# Substitutions in a minibinder against a DUF6924 domain-containing protein

The target was a DUF6924 domain-containing protein.

Target sequence: MRALPAITGRDEFDVLVVRTDYHDDQAWQDVMAALMEPWGDRQYEAHVHVIDNPAWAEATVDEALNAVCADQNLAVVFLADRTTMQAESHALLAVTTLTREECVDDEDYEQLTEFGREFRTVPAGVHDVHANLSIGNLGFEEYAAWAHDDPEGIYRSF

Starting binder sequence: SSLKKKERREEIREEFARIVERGLAEGDFEKARAELKKLKDDNGIPDRVFEAVIMFVRLKFEQ

Predicted complex (target, then binder):
């Protein structure tokens, strides 16, 4: 597994977005603009910790998870990958940091990963997903289920 | 370790769940909201995070 640069300076309540595609800087700027838009009913300021470093180019999900596994306060990581750049929705890949070892038993893990360990979300959705997962109000599987039910497989922020 | 990460999440989740359950049994969203606000203040959780969470809690009382 290749060594990725350490992630430093993230506040525990900041969304973590990792850029893994470096082919189209304009598409990335469009993604960034969408991520930084005020969100929610009261137009909350976006608080996103962004990794924009070519050393992360083509990082796999497993490589990204390994790079963040020491962060005990991170429940989800968002990848801005090739699909994110090319799709009109600019949907990011949300990936759970949940491990089998963290679960009470295999049944618990299977329930919490019933709809997989990944789902796509529109950029605006990263804020509410991160907030609710961080505090434990909603489970990753609930968001994954909502994305699964969408005709395009994308979580469409509330 | 993974146990510490799980324990921290479970402590907040458990207290959160207790407050929501009590509020639903009493039919009192505003009391539940006040208790959840105290929980977020005690744990240094930002207003933006709390408001995203409370939006989904309110929906439970409306169903």
């Amino acid at each position: 597994m290749r060594a990725l640069p350490a992630i430093t300076g993230r506040d525990e309540f900041d969304v973590l977005v990792v850029r893994t595609d470096y082919h189209d800087d304009q598409a990335w700027q469009d993604v960034m603009a969408a991520l930084m838009e005020p969100w929610g009913d009261r137009q909350y300021e976006a608080h996103v910790h962004v990794i924009d470093n070519p050393a992360w180019a083509e990082a796999t999900v497993d490589e990204a998870l390994n790079a963040v596994c020491a962060d005990q306060n991170l429940a989800v990581v968002f990848l801005a990958d090739r699909t994110t750049m090319q799709a009109e929705s600019h949907a990011l890949l949300a990936v759970t940091t949940l491990t089998r070892e963290e679960c009470v038993d295999d049944e618990d893990y299977e329930q919490l990963t019933e709809f997989g360990r990944e789902f796509r979300t529109v950029p605006a959705g990263v804020h509410d997903v991160h907030a609710n997962l961080s505090i434990g109000n909603l489970g990753f599987e609930e968001y994954a289920a909502w994305a699964h039910d969408d005709p395009e497989g994308i979580y469409r922020s509330f | 370790s993974s146990l510490k990460k799980k324990e921290r999440r479970e402590e907040i989740r458990e207290e959160f769940a207790r407050i929501v359950e009590r509020g639903l049994a009493e039919g009192d969203f505003e009391k539940a909201r006040a208790e959840l606000k105290k929980l977020k203040d005690d744990n240094g959780i930002p207003d933006r995070v709390f408001e995203a969470v409370i939006m989904f809690v309110r929906l439970k009382f409306e169903q």

All structures, and the effect of every substitution on binding, were computed rather than measured.

## Candidate 1: M55→P

M55→P appeared to boost predicted binding over the starting design. In the binder's third helix, M55 had only grazed target F158, and proline made no lasting contact. Elsewhere, binder R13 gained a hydrogen bond to the backbone of target S134 and packing against I135, binder A52 met target D128, and binder I45 left target I135. The benefit was therefore probably indirect, perhaps a small adjustment of the helix around the rigid proline. This candidate became the reference, the best design so far and the basis for subsequent substitutions.

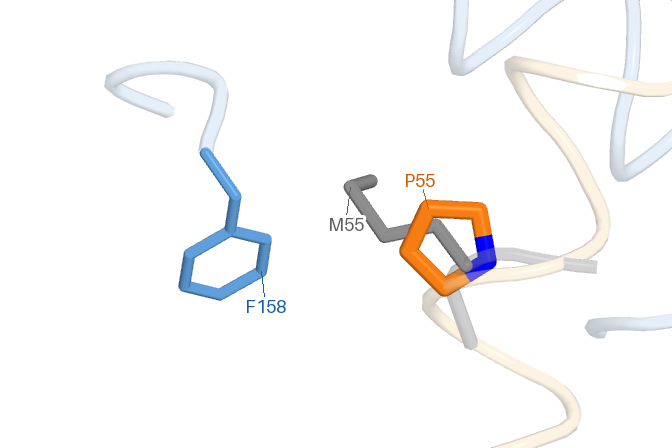
M55→P beside target F158, with the old side chain in gray, the new one in orange and the target in blue. Each close-up shows one of several predicted models, with close polar atoms joined by dashes; the text goes by what most predictions agree on, which may be fewer bonds.

## Candidate 2: R48→T

With the reference as the baseline, R48→T lowered predicted affinity. From helix 3, the arginine had formed a salt bridge with target D14 and lain against W39, Y44 and H47. Threonine kept only the contact with H47. It was probably too small to cover this aromatic patch, although this candidate alone could not separate lost packing from lost charge. R48 stayed.

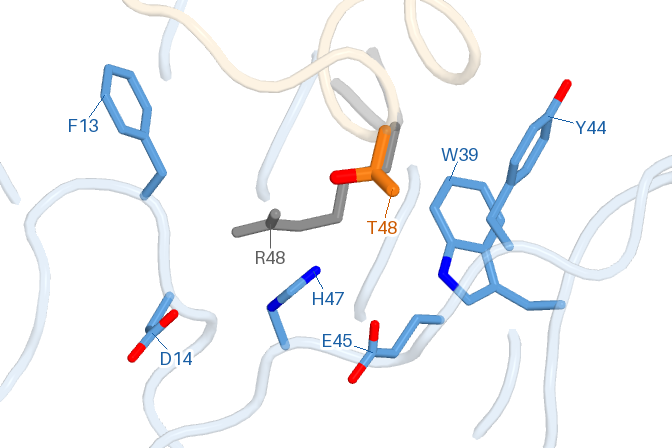
R48→T among target D14, W39, Y44 and H47.

## Candidate 3: F56→S

In the F56→S variant, modelled binding was weaker than in the reference. The phenylalanine, on helix 3, had nestled among target N132, L138, W146 and F158. Serine hydrogen-bonded to target N132 and N137 and still touched L138 and F158, but did not reach W146. Binder V53 also lost its backbone hydrogen bond to target N137. The new polar bonds, and some added packing elsewhere, apparently could not replace a ring in this largely hydrophobic pocket, and serine was dropped.

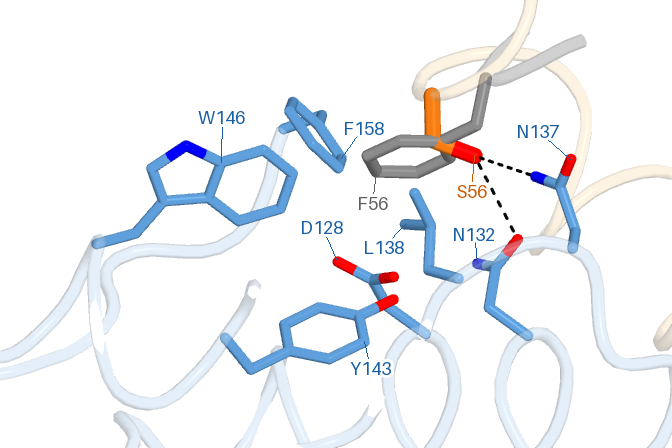
F56→S with target N132, N137, L138, W146 and F158.

## Candidate 4: F56→I

F56→I was predicted to leave the binder less potent at binding than the reference. Of the target residues around the phenylalanine, isoleucine held on to L138 alone, giving up N132, W146 and F158. Hydrophobicity by itself seemed insufficient, since a short, branched side chain cannot span a pocket as a flat ring does. The reference was unchanged.

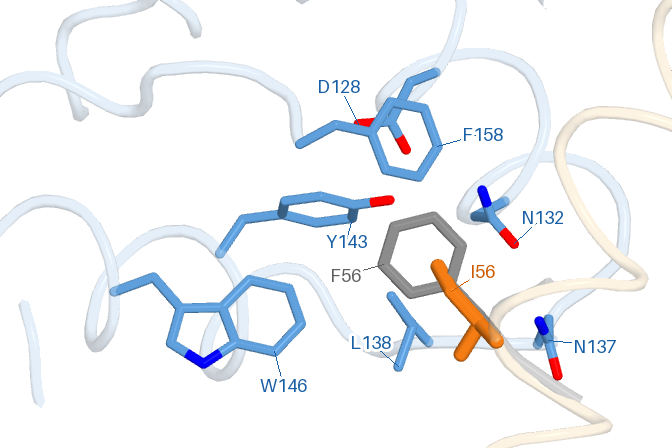
F56→I with target N132, L138, W146 and F158.

## Candidate 5: F56→Y

Once F56→Y was made, the binder was expected to grip the target more loosely than the reference did. Tyrosine preserved the ring's packing and added hydrogen bonds to target D128 and Y155. Binder R9 gained contact with target F13, but A52 and V53 on the binder came away from target D128 and A131, respectively. Accommodating the hydroxyl may have displaced the helix or cost more in desolvation than it returned; the contacts did not settle this. Tyrosine was not kept.

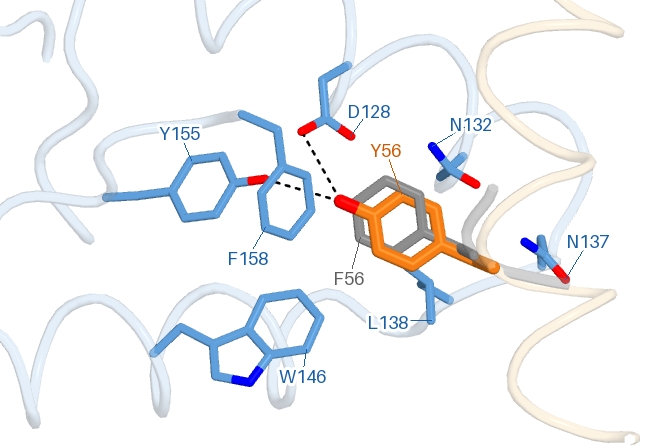
F56→Y with target D128, N132, L138, W146, Y155 and F158.

## Candidate 6: L3→N + F16→P

L3→N + F16→P rendered the binder far less potent in predicted binding. Both sites lay in helix 1. L3 had merely brushed target Q72, and asparagine found no stable partner. F16 had rested on target I135 and N137, which proline scarcely reached.

The binder shifted: its K4 and K5 met target Q72 in place of K6, and its R13 lost hold of target S134 and I135. Proline lacks the amide hydrogen that helical bonding needs and here also removed a packing ring, making it the likelier cause, though neither substitution was tested alone. Both were discarded.

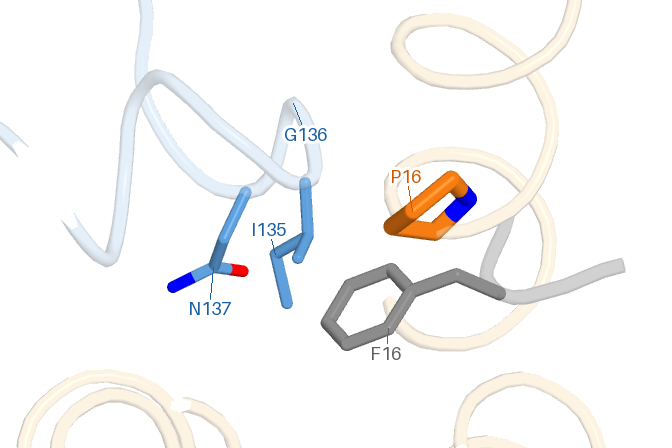
F16→P beside target I135, G136 and N137.

## Candidate 7: V53→H

In the prediction, V53→H appeared to compromise binding severely. The valine, in helix 3, had fitted against target A131, N132, I135 and N137, with its backbone hydrogen-bonded to N137. The histidine variant could not be placed reliably on the target, so there were no new contacts to interpret. A larger, polar ring plausibly did not fit where the two chains approached so closely. Valine remained.

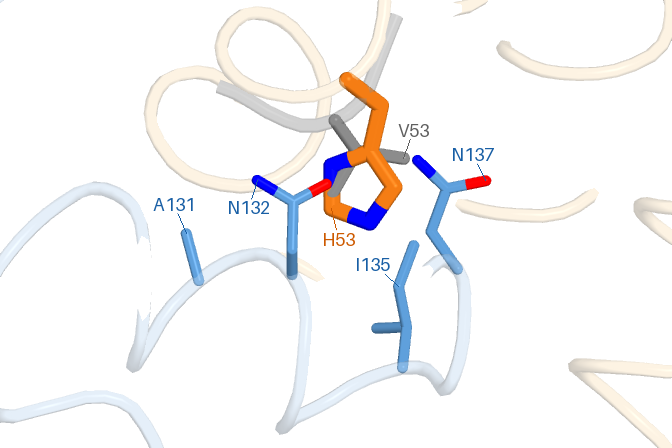
V53→H with target A131, N132, I135 and N137.

## Candidate 8: R9→I + K60→R

R9→I + K60→R kept computed affinity at about the level of the reference. In helix 1, R9 had leaned on target N73 and hydrogen-bonded to the backbone of S134, whereas isoleucine only skimmed these residues, E12 and F13. In helix 3, R60 reproduced the lysine's hydrogen bonds to target N137, backbone included. The simplest reading was that the bond from R9 was dispensable and either long donor served at position 60, although opposing effects could have cancelled. Neither was carried forward.

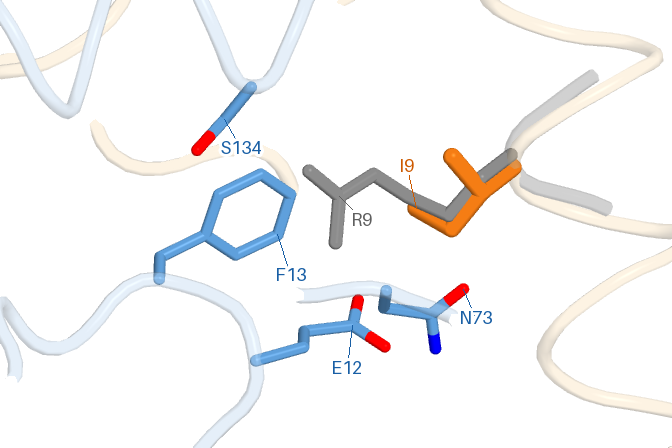
R9→I near target E12, F13, N73 and S134.

## Candidate 9: R13→T + K60→S

In the R13→T + K60→S variant, the predicted association was weaker than in the reference. From helix 1, R13 had hydrogen-bonded to the backbone of target L133 and S134 and lain along I135. Threonine instead bonded to the I135 backbone and touched G136. Serine at position 60 lost the lysine's bonds to target N137, and the backbone bond from binder V53 to N137 went too. Both replacements shortened a long donor, so either could have been responsible. The pair was set aside.

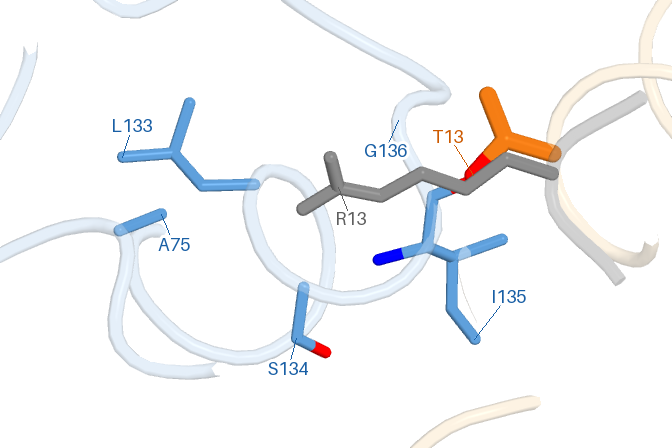
R13→T with target L133, S134, I135 and G136.

## Candidate 10: K60→T

Relative to the reference, K60→T made the binder less potent in modelled binding. Like serine, threonine failed to engage target N137. Binder V53 again lost its contact with target A131 and its backbone bond to N137, and binder R13 lost its bond to target S134. Added packing on target I135 and G136 did not compensate. This single substitution suggested that position 60 needed the reach of lysine or arginine, and K60 stayed.

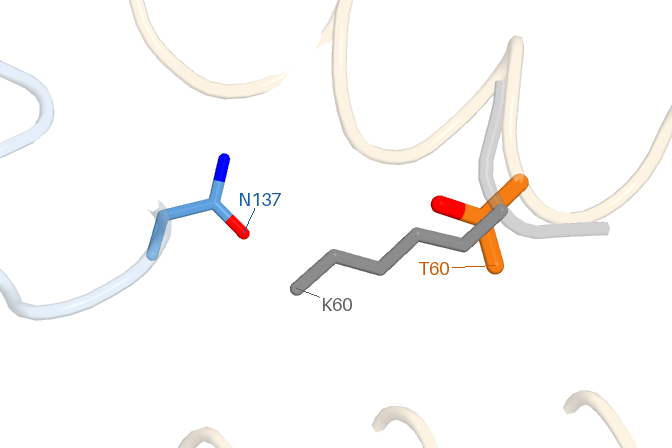
K60→T beside target N137.

## Candidate 11: F56→N

With F56→N in place, the binder was predicted to hold the target far more loosely than the reference did. Asparagine hydrogen-bonded to target N132 and touched L138 and F158, but lost W146. Burying an amide in place of an aromatic ring was probably costly, though the contacts did not explain why the penalty exceeded that of serine. The candidate was dropped.

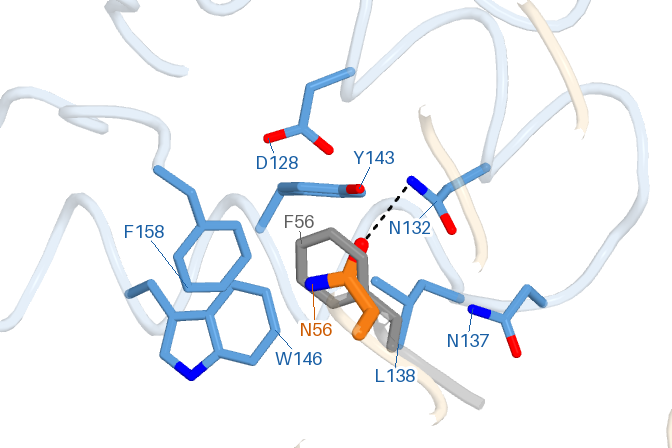
F56→N with target N132, L138, W146 and F158.

## Candidate 12: R9→L + F56→H

R9→L + F56→H rendered the binder more potent in predicted binding. Leucine kept the packing on target N73 while giving up the hydrogen bond to the S134 backbone. Histidine retained the ring contacts with target N132, L138, W146 and F158 and added a hydrogen bond to D128, which binder A52 no longer touched.

A compact ring carrying its own donor may have suited a hydrophobic pocket with an acidic edge. However, tyrosine had also bonded to target D128 without benefit, and neither substitution here was isolated, so the gain belonged to the pair. Both entered the new reference.

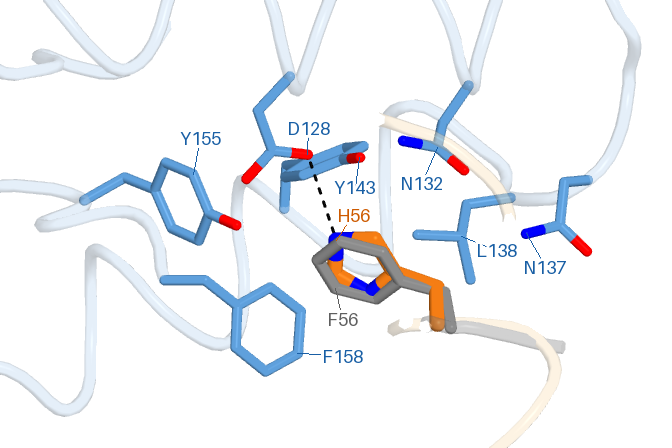
F56→H with target D128, N132, L138 and F158.

## Candidate 13: R48→I

R48→I appeared to strengthen computed binding. Isoleucine surrendered the salt bridge to target D14 and the contact with H47, but stayed against W39 and Y44 and reached H127. Binder P46 took over target H47, binder L9 met target F13, and binder R13 gained a bond to the backbone of target L133, while binder V53 lost its packing on target N137. Set beside the threonine result, this suggested that nonpolar coverage of the aromatic patch mattered more than charge. I48 joined the reference.

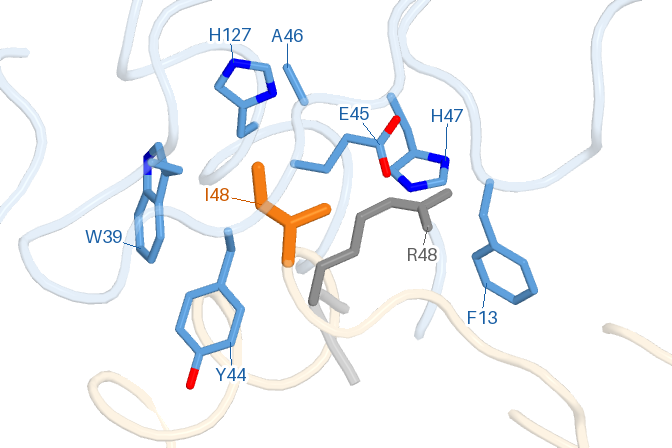
R48→I among target W39, Y44, H47 and H127.

## Candidate 14: F16→L

Against the updated reference, F16→L lowered predicted affinity. Leucine in helix 1 touched the same target residues as phenylalanine, I135 and N137, and binder I48 even gained target H47. The contacts therefore offered no clear explanation, although a broad ring may have covered that surface more fully. F16 was retained.

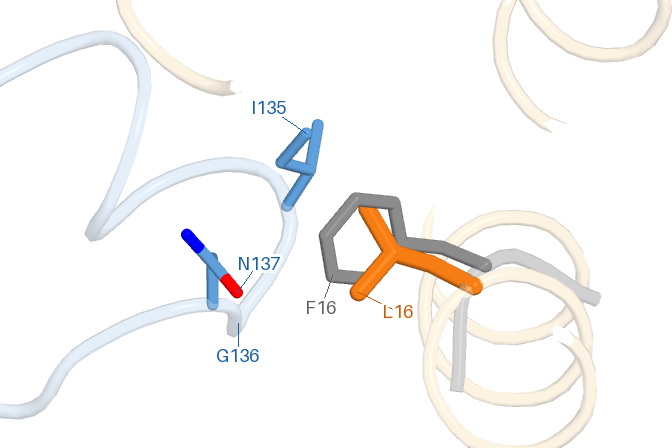
F16→L beside target I135, G136 and N137.

## Candidate 15: I48→L

In the I48→L variant, modelled binding was about as strong as in the reference. Leucine maintained the packing against target W39 and H127 but let go of Y44. The patch seemed to accept either branching pattern, provided the side chain was nonpolar and reached W39. The reference kept isoleucine.

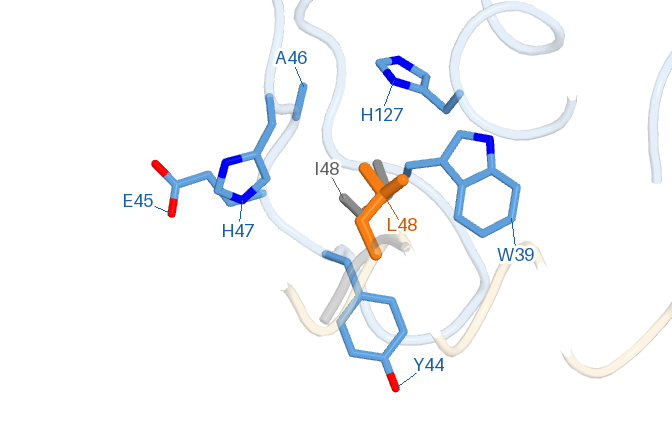
I48→L among target W39, Y44, H47 and H127.

## Candidate 16: K6→A + R13→K

K6→A + R13→K was predicted to leave the binder about as potent as the reference. Both lay in helix 1, where A6 still touched target Q72 and K13 still rested on target I135. The arginine's hydrogen bonds to the backbone of target L133 and S134 disappeared, while binder I48 picked up target H47. Unless these changes offset one another, those bonds contributed little as long as a long side chain covered I135. Neither substitution was adopted.

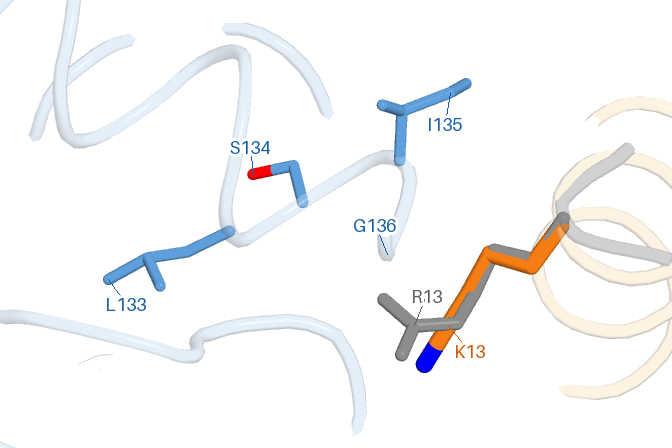
R13→K with target L133, S134, I135 and G136.

## Candidate 17: V53→H

Once V53→H was made in the current reference, the expected grip on the target was far looser. This time the histidine could be placed: it kept valine's contacts with target A131, N132 and I135, touched N137 and hydrogen-bonded to the A131 backbone. Yet binder L9 and V49 both lost target F13. The bulkier ring may have wedged the surfaces apart, consistent with its earlier result, so that extra local contacts came at the expense of the wider fit. V53 stayed.

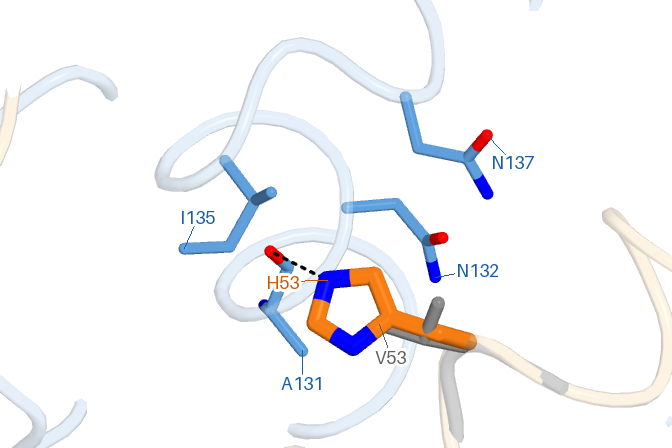
V53→H among target A131, N132, I135 and N137.

## Candidate 18: R8→N + H56→W

R8→N + H56→W made the binder neither clearly more nor less potent in computed binding. Asparagine removed the salt bridge between helix 1 and target E12. Tryptophan matched histidine, hydrogen-bonding to target D128 and sitting against N132, L138, W146 and F158. Both rings carry an NH donor, which may explain their similar behavior despite the difference in size. The pair was not carried forward.

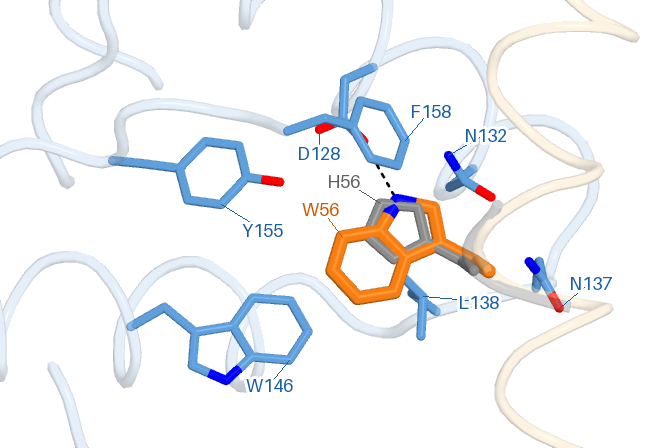
H56→W with target D128, N132, L138, W146 and F158.

## Candidate 19: R8→S

R8→S appeared to be neutral for predicted binding. Serine lost the salt bridge to target E12 and made no persistent contact of its own, and binder K6 slipped off target Q72. As with asparagine, the bridge seemed to be worth little, which is common for ion pairs that compete with water. R8 remained.

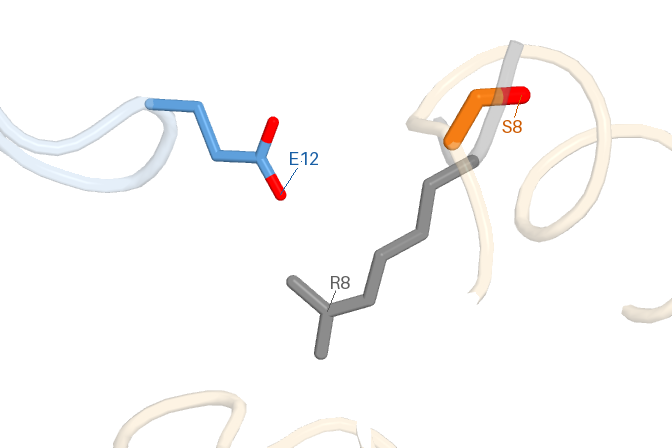
R8→S beside target E12.

## The final design: R9→L + R48→I + M55→P + F56→H

Candidate 13 was the best design overall. It ranked far above the start in predicted binding, and its interface was modelled with confidence.

Final binder sequence: SSLKKKERLEEIREEFARIVERGLAEGDFEKARAELKKLKDDNGIPDIVFEAVIPHVRLKFEQ

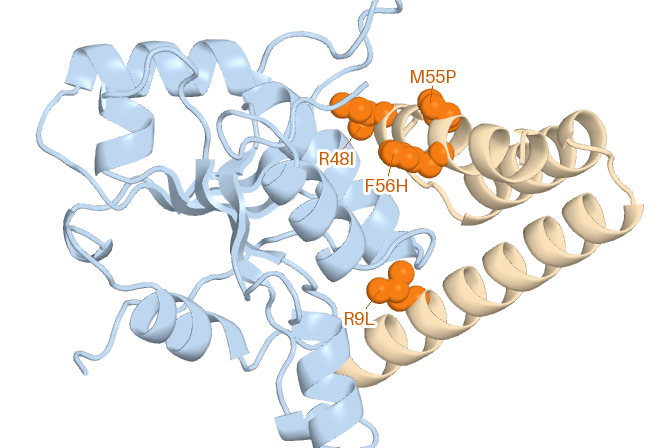
The final complex, with the target in pale blue, the binder in pale orange and the side chains that differ from the start as orange spheres.

## What the predictions favored

Binder helix 3 carried most of the interface. At position 48, the predictions favored isoleucine or leucine against target W39 and H127. At 53 they favored compact valine over histidine against target A131, N132 and I135. Position 56 did best with an aromatic ring among target L138, W146 and F158, and the leading designs used histidine or tryptophan, which also bonded to target D128. Position 60 called for a long donor, lysine or arginine, to reach target N137. Proline was preferred to methionine at 55, and in the final model it rested on target F158.

In helix 1, the predictions favored phenylalanine at 16 and accepted arginine or lysine at 13, all against target I135. Binder L9, I45, P46 and V49 formed a nonpolar surround for target F13, although the last three were never varied. The salt bridges to target E12 and D14 appeared dispensable.

The choices to avoid were histidine at 53, a non-aromatic side chain or tyrosine at 56, threonine at 48, a short side chain at 60, and leucine or, probably, proline at 16. Added hydrogen bonds did not rescue predicted binding at 53 or 56 when the side chain seemed to fit poorly.